The surface this binder covers on the Fic cell filamentation protein of Corynebacterium is built mostly from helices. Leucine, isoleucine, valine and aromatic side chains form a hydrophobic patch, with charged and polar groups around it.

The target sequence is MSVEHLLLIAREFCRLYRVRIVSFAALAAAAGASTASVEGIPIYGTRQESAAALENVLRAVPALNAKNEEFAHFCAQVYLSVTEVM

The starting design, a 93-residue minibinder, is SLSKLSKKQIRNILKILRKAQSLIEEGDFDEDEFDGDVDELSDFEKYFFLLMKIMIIILKKIKKSDPEKAKKAAKIFLKEIDNMIENLEELLN

In silico complex, binder last:
């Protein structure tokens, strides 16, 4: 998942849940974790593992002022729903 | 945890999913037509509303650069929405 797509998701989530982005660095770290590789080989062999990595970083490194657990779970579900078309 | 939903919540989520399905089938992907009083929605209803809105926004962005890719993406999203509808309808019966 790109940082641009994750920012799109965050903006819509924040509008709906009336929360704010407090760390763009956390969004960048989560997006990077979802595409992580070692020596050109993706670390995660399935979309489910990549979605879990995205979710885990967003839980550990809060990007929002509140509702980070809900946001992390939502981002993982969006990832699973849309990665084939992105 | 779909099994924890009330029948009223299931019906509200079905309305959200069917509205999104209709907008995607029309092919214009106008997310401004995907509106409602979201402040009255429970957390599960908000989840589905937001997921559908993001799908529509993504389709609109793809269509601007690659209309054929948008058609393929729309078919994928419509199948996912159909599966969600079927699962939720089973909970009402």
């Amino acid at each position: 998942m790109s940082v641009e797509h994750l920012l799109l998701i965050a903006r819509e989530f924040c509008r709906l849940y009336r929360v704010r982005i407090v760390s763009f660095a956390a969004l960048a770290a989560a997006a990077g974790a979802s595409t992580a590789s070692v020596e050109g080989i993706p670390i995660y062999g399935t979309r489910q593992e990549s979605a879990a990595a995205l979710e885990n970083v967003l839980r550990a490194v809060p990007a929002l002022n509140a509702k980070n657990e809900e946001f992390a779970h939502f981002c993982a579900q969006v990832y699973l729903s849309v990665t084939e078309v992105m | 945890s779909l099994s924890k939903l009330s029948k009223k919540q299931i019906r509200n989520i079905l309305k959200i999913l069917r509205k999104a399905q209709s907008l995607i089938e029309e092919g214009d992907f106008d997310e401004d037509e995907f509106d409602g009083d979201v402040d009255e929605l429970s957390d599960f209803e908000k989840y589905f509303f937001l997921l559908m809105k993001i799908m529509i926004i993504i389709l609109k962005k793809i269509k601007k650069s690659d209309p054929e890719k948008a058609k393929k993406a729309a078919k994928i999203f419509l199948k996912e929405i159909d599966n969600m509808i079927e699962n939720l309808e089973e909970l009402l019966n």

All structures and outcomes here come from computation, and none has been measured.

The binder's second helix lies along the patch, reaching from the target's Leu16 and Tyr17 past Phe74 and Val78 to Val82. Its third helix meets the target's Val85, and a loop reaches the target's Arg18. Each step mutates the binder and compares the result with the parent, the best design so far.

Step 1, Asp39→Leu + Tyr47→Phe + Leu51→Ser + Lys53→Tyr, is predicted to be severely damaging. The variant has no reliable binding pose. In the parent, Asp39 and Lys53 form salt bridges with the target's Arg18 and Glu12, and Leu51 covers the target's Val78. Removing those charges while putting a small polar group on a hydrophobic surface could explain the result, although no single mutation can be blamed.

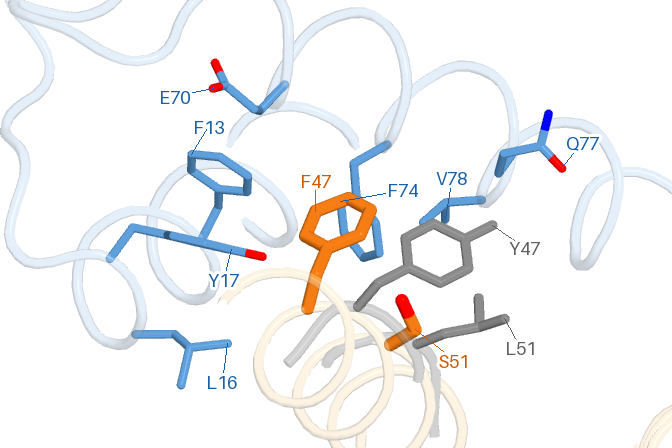
Tyr47→Phe and Leu51→Ser, overlaid on the parent's pose near the target's Phe74, Gln77 and Val78, with old side chains gray, new ones orange and target residues blue. Only one of the repeated predictions is pictured each time, with dashes for its possible hydrogen bonds; the description keeps to bonds found in a majority of the models.

With Tyr47→Phe + Leu50→Gly + Lys61→Arg in step 2, predicted affinity rises sharply. Phe47 keeps tyrosine's contacts with the target's Phe74 and Gln77, and both it and the binder's Asp43 gain backbone hydrogen bonds to the target's Tyr17. Gly50 gives up most of leucine's packing against the target's Glu12, Phe13, Leu16 and Phe74. However, Arg61 now rests on the target's Leu8, Phe49 on its Leu16 and Ile54 on its Glu12. Losing a side chain may let the whole helix settle closer, though the credit belongs to the set. This variant becomes the parent.

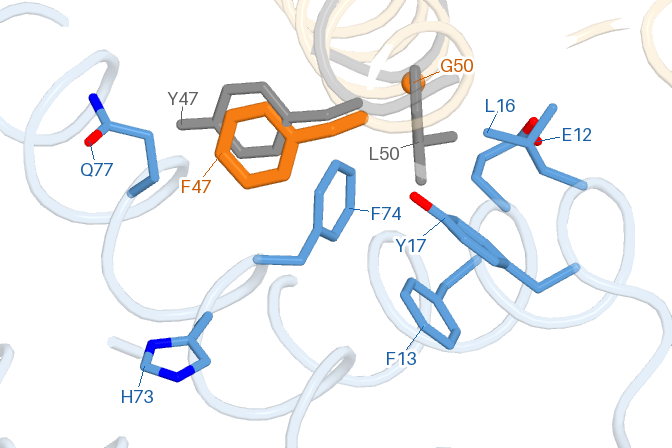
Tyr47→Phe and Leu50→Gly beside the target's Phe13, Leu16, Tyr17 and Phe74.

Step 3, Asp43→Val + Phe47→Met + Ile62→Leu, is far inferior by the score. Val43 retains the backbone hydrogen bond to the target's Tyr17, and position 62 remains marginal. The clearest loss is at Met47, which still meets the target's Phe74 but leaves Gln77 and Tyr17. A flexible chain may fill this site less well than a flat ring.

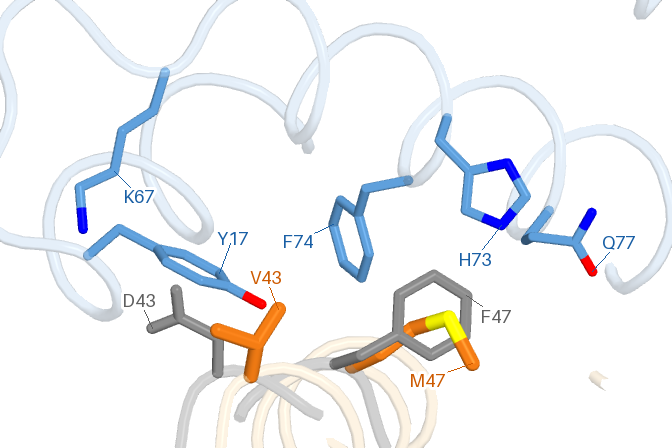
Phe47→Met and Asp43→Val near the target's Tyr17, Lys67, Phe74 and Gln77.

Step 4 brings Val38→Glu + Phe49→Leu + Phe77→Leu, and predicted affinity falls steeply. Glu38 adds a salt bridge to the target's Arg15, and positions 38 and 49 both stay on its Leu16. But Leu77 only grazes the target's Val85, where phenylalanine covered Val82 and Val85, and the binder's Ala73 and Ile76 also lose contacts. Met55 moves onto that surface, apparently without making up for the loosened third helix.

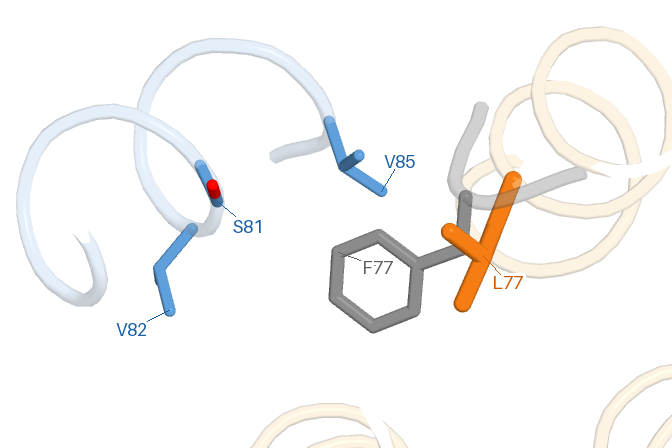
Phe77→Leu facing the target's Ser81, Val82 and Val85.

In step 5, Lys46→Ile + Lys53→Met + Lys69→Asp + Glu80→Lys is predicted to be highly damaging. No convincing complex emerges. The parent's Lys69 and Glu80 hardly reach the target, so the likelier causes are losing Lys46, which lies against the target's Leu16 and Tyr17, and Lys53, which pairs with its Glu12.

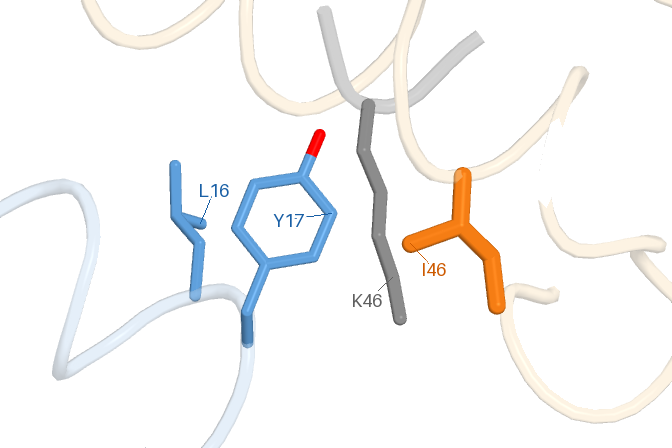
Lys46→Ile beside the target's Leu16 and Tyr17.

Leu51→Phe, alone in step 6, is predicted to be advantageous. Leucine packed only against the target's Val78, whereas the broader ring also spans Gln77 and Ser81. Nearby, Phe47 gains the target's His73 and Met55 gains its Ser81 and Val82, while Ile58 and Phe77 slip off Val82. This single change suggests that the site rewards a wide hydrophobic face. Phe51 is carried forward.

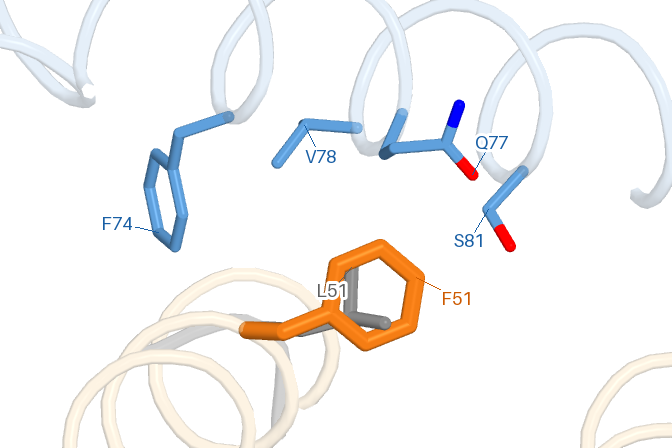
Leu51→Phe against the target's Gln77, Val78 and Ser81.

Step 7, Glu80→Gln, leaves predicted affinity essentially unchanged. Glutamine preserves the hydrogen bond to the target's Ser81 and replaces a like-charge encounter with its Glu84 by another hydrogen bond. That looks helpful, but polar groups at an edge can often bond to water just as well. The parent keeps Glu80.

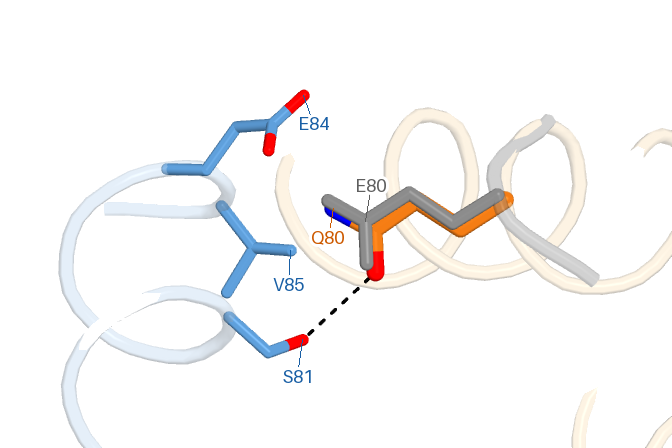
Glu80→Gln near the target's Ser81 and Glu84.

For Gly50→Val in step 8, predicted affinity is far lower. A well-defined pose is no longer found. Glycine sits just within reach of the target's Leu16 and Phe74, and a branched side chain probably obstructs that close approach. The starting design did accommodate leucine here, so the problem may lie in the arrangement adopted since, or in valine's bulk right beside the backbone.

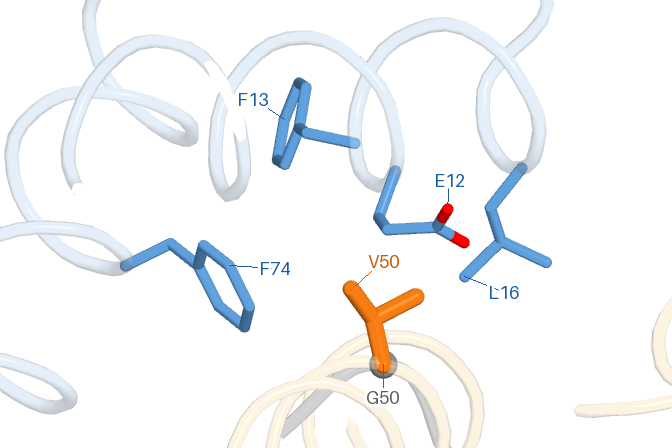
Gly50→Val among the target's Glu12, Phe13, Leu16 and Phe74.

Step 9, Leu17→Tyr + Met55→Trp + Ile58→Val + Glu80→Gln, is superior by the score. Methionine covered the target's Ser81 and Val82. Tryptophan extends that coverage to Val85 and Met86 and hydrogen bonds to Ser81, suiting a surface that mixes nonpolar groups with a hydroxyl. Val58 and Gln80 touch only lightly, and the binder's Tyr17 makes no lasting contact. Elsewhere, Arg61 gains a salt bridge to the target's Glu4, while Ala73 and Phe77 leave its Val85, Ala73 moving to Met86. Trp55 is the most plausible contributor, but it is not tested alone. All four mutations enter the parent.

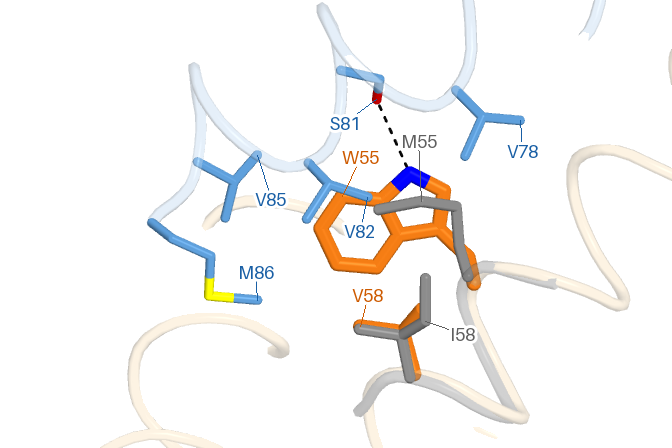
Met55→Trp and Ile58→Val by the target's Ser81, Val82, Val85 and Met86.

Predicted affinity falls in step 10, with Asp43→Asn + Phe47→Ser + Phe51→His. Neutral Asn43 loses the salt bridge that aspartate now makes with the target's Lys67. Ser47 keeps its backbone hydrogen bond but cannot cover the target's His73, Phe74 and Gln77. His51 preserves much of the ring packing and hydrogen bonds to the target's Ser81, yet Trp55 loses its hydrophobic partners. The new polar contact seems a poor exchange for so much packing.

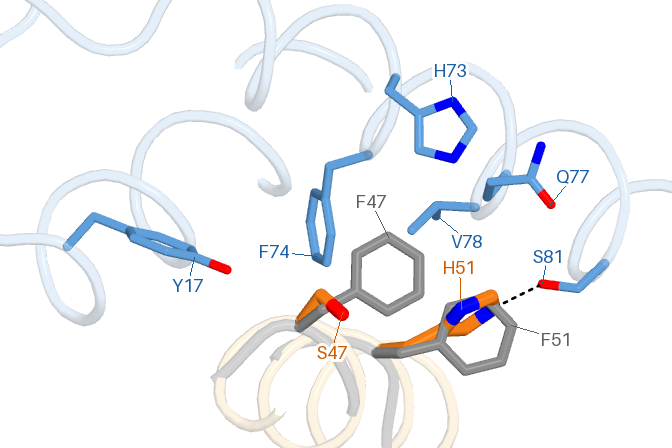
Phe51→His and Phe47→Ser along the target's His73, Phe74, Gln77, Val78 and Ser81.

Step 11, Phe49→Tyr + Phe51→Arg + Trp55→Met, is inferior by the score. Tyr49 meets the target's Leu16 as phenylalanine did. Arg51 lies on the target's Phe74 and Gln77 but leaves Val78 and Ser81, and Met55 merely brushes Ser81. The result fits the idea that the rings at 51 and 55 together cover the hydrophobic stretch of this target helix.

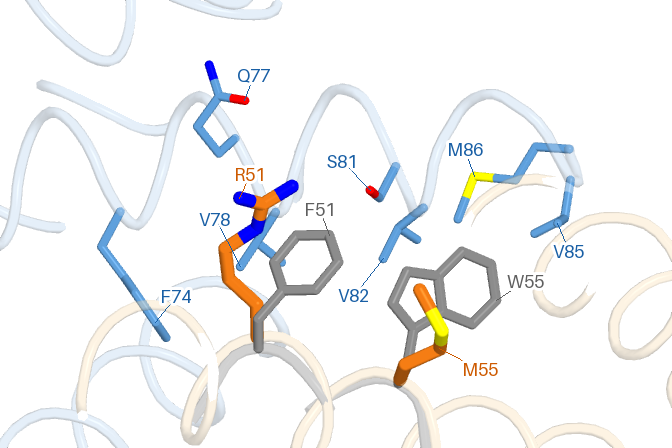
Phe51→Arg and Trp55→Met opposite the target's Gln77, Val78, Ser81, Val82 and Val85.

Step 12 combines Phe47→Met + Trp55→Lys + Ile57→Arg, and predicted affinity drops a long way. Met47 loses the target's His73 and Gln77. Lys55 hydrogen bonds to the target's Ser81 but supplies none of tryptophan's packing. Arg57 trades isoleucine's packing on the target's Leu8 and Glu12 for a salt bridge to Glu12, while Lys53 loses its own. The charge pair has thus only changed hands, and nonpolar contact has been lost.

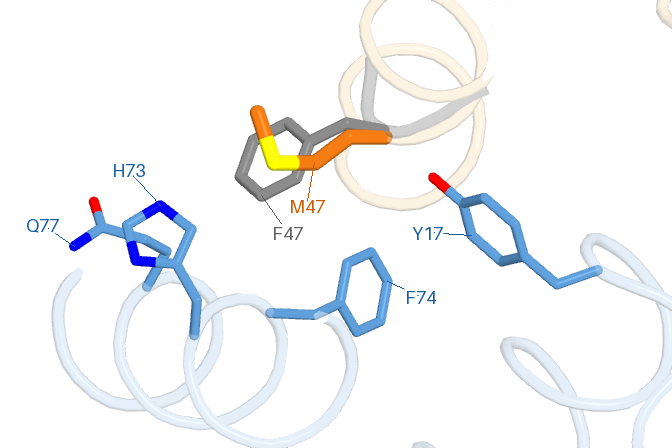
Phe47→Met near the target's Tyr17, His73, Phe74 and Gln77.

Asp43→Gln + Gly50→Lys + Phe51→Thr, in step 13, is predicted to be very damaging. The binder cannot be placed with confidence. Gln43 lacks the charge that paired with the target's Lys67, and Thr51 is too small to replace the ring over its Val78. Lys50 puts a long, charged side chain where the helix passes close to the target's Leu16 and Phe74. Any of these could contribute.

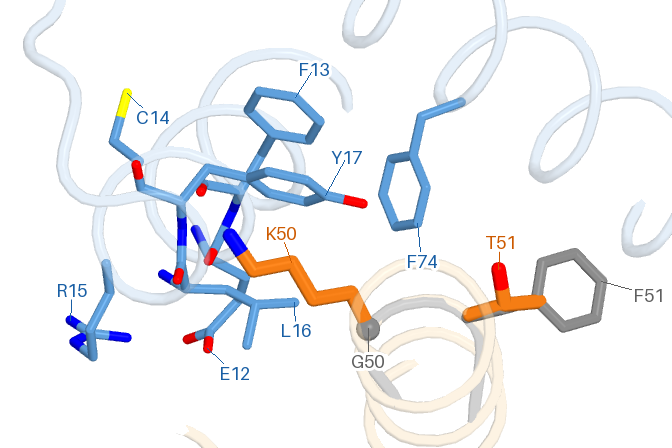
Phe51→Thr and Gly50→Lys, overlaid on the parent's pose near the target's Glu12, Phe13, Leu16 and Phe74.

Step 14 changes the third helix with Lys69→Thr + Ala73→Val + Phe77→Tyr, and the variant is much inferior by the score. Thr69 loses a faint contact, and Val73 shifts from the target's Met86 to Val85. Tyr77 also meets Val85 and hydrogen bonds to the backbone of the target's Ser81. Meanwhile Trp55 loses the target's Val82, Val85 and Met86, so added bulk on the third helix may be displacing a more useful contact on the second.

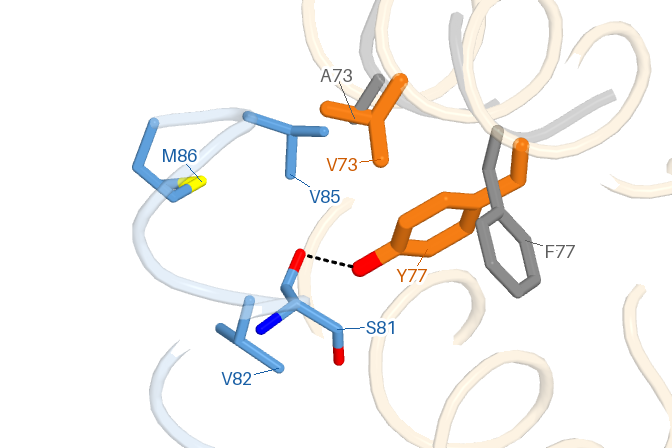
Phe77→Tyr and Ala73→Val beside the target's Ser81, Val85 and Met86.

In step 15, Ala73→Gly is predicted to be tolerated, with no real gain or loss. Alanine's packing on the target's Met86 becomes a light touch on Val85 and Met86, so the methyl group apparently contributes little. Ala73 stays in the parent.

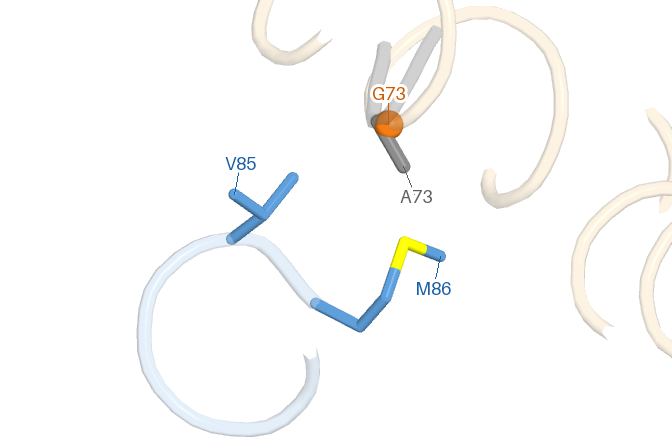
Ala73→Gly next to the target's Val85 and Met86.

Predicted affinity is much lower for step 16, Lys46→Ser + Phe47→Leu + Ile62→Val + Phe77→Asp. There is no trustworthy pose to inspect. The mutations shrink side chains that lay against the target's Leu16 and Tyr17 (Lys46), its His73, Phe74 and Gln77 (Phe47), and its Met86 (Ile62). Asp77 also replaces a ring with a charge, which might disturb the binder's own packing.

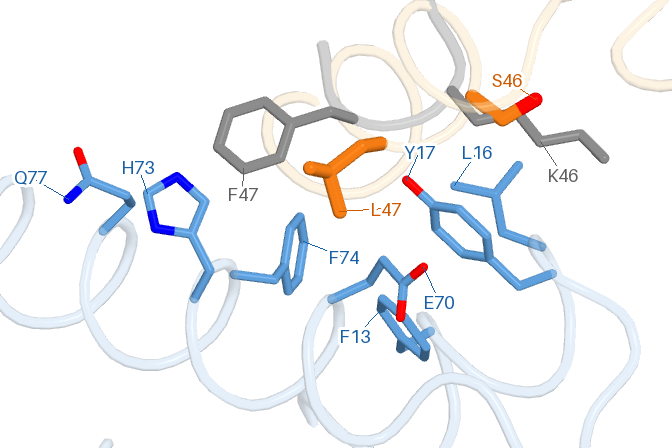
Phe47→Leu and Lys46→Ser, overlaid on the parent's pose near the target's Leu16, Tyr17, His73 and Phe74.

Step 17, Asp39→Asn + Phe47→Tyr + Ala73→Leu, is predicted to be strongly damaging. Asn39 loses the salt bridge to the target's Arg18. Tyr47 holds the target's Tyr17 and Phe74 but not His73 or Gln77. Leu73 moves to the target's Val85, while Trp55 and Ile62 lose its Met86 and Arg61 loses its Glu4. As in step 14, a larger residue at 73 accompanies poorer packing by Trp55.

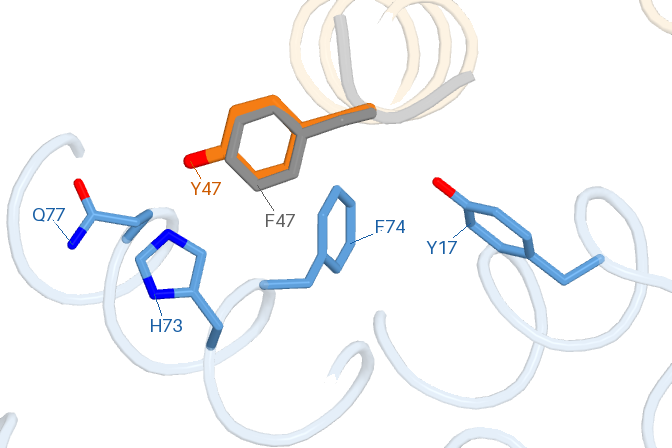
Phe47→Tyr among the target's Tyr17, His73, Phe74 and Gln77.

With Ile54→Met + Ile57→Leu + Arg61→Ala + Ile76→Leu in step 18, predicted affinity falls. Met54 keeps isoleucine's contacts with the target's Ile9, Glu12, Phe74 and Val78, and Leu76 stays on its Val85. Leu57 and Ala61, however, both leave the target's Leu8, and the salt bridge to its Glu4 disappears. Trp55 also loses packing. Together these changes probably loosen this end of the second helix.

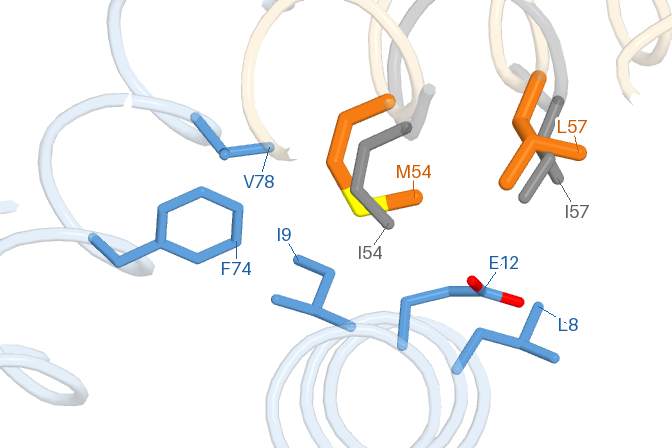
Ile54→Met and Ile57→Leu facing the target's Leu8, Ile9, Glu12, Phe74 and Val78.

Step 19, Lys46→Gly, sends predicted affinity down sharply. The variant has no dependable pose. Lysine's long hydrocarbon stem lay against the target's Leu16 and Tyr17, and glycine removes that packing and may also weaken the helix. The isoleucine and serine variants at 46 lost their poses too, but only here is the position changed alone.

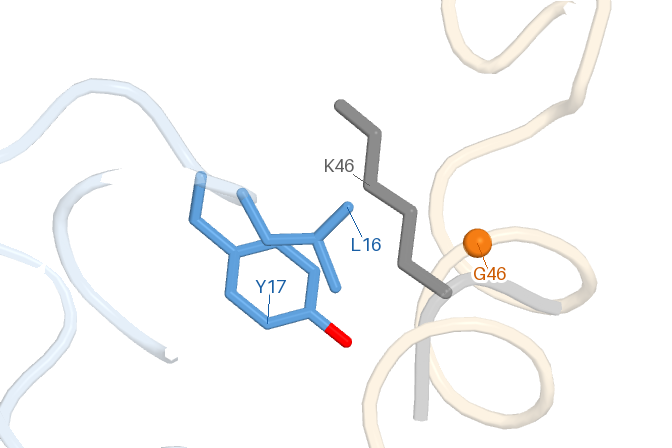
Lys46→Gly beside the target's Leu16 and Tyr17.

The best design is the parent made in step 9, with a confidently modelled interface and much higher predicted affinity than the start. It carries Leu17→Tyr + Tyr47→Phe + Leu50→Gly + Leu51→Phe + Met55→Trp + Ile58→Val + Lys61→Arg + Glu80→Gln.

Its sequence is SLSKLSKKQIRNILKIYRKAQSLIEEGDFDEDEFDGDVDELSDFEKFFFGFMKIWIIVLKRIKKSDPEKAKKAAKIFLKQIDNMIENLEELLN

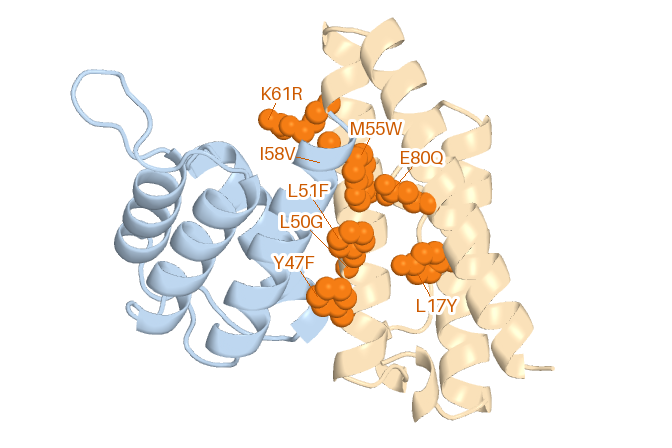
The final complex, with the target pale blue, the binder pale orange and side chains that differ from the start as orange spheres.

Against this target, the predictions favor a helix with aromatic side chains along one face: Phe47 on the target's His73, Phe74 and Gln77, Phe51 over its Val78, and Trp55 across its Ser81, Val82, Val85 and Met86. They favor glycine at binder position 50, lysine at 46 against the target's Leu16 and Tyr17, and hydrophobic residues at 54 and 57 over its Ile9 and Leu8. Around this core, the preferred design pairs Asp39, Asp43, Lys53 and Arg61 with the target's Arg18, Lys67, Glu12 and Glu4, respectively. Only positions 46, 50 and 51 among these are tested singly, so the other preferences are less certain. The predictions argue against adding bulk at 50 or 73, shortening Lys46, removing the edge charges, or giving up aromatic packing for an extra hydrogen bond or salt bridge.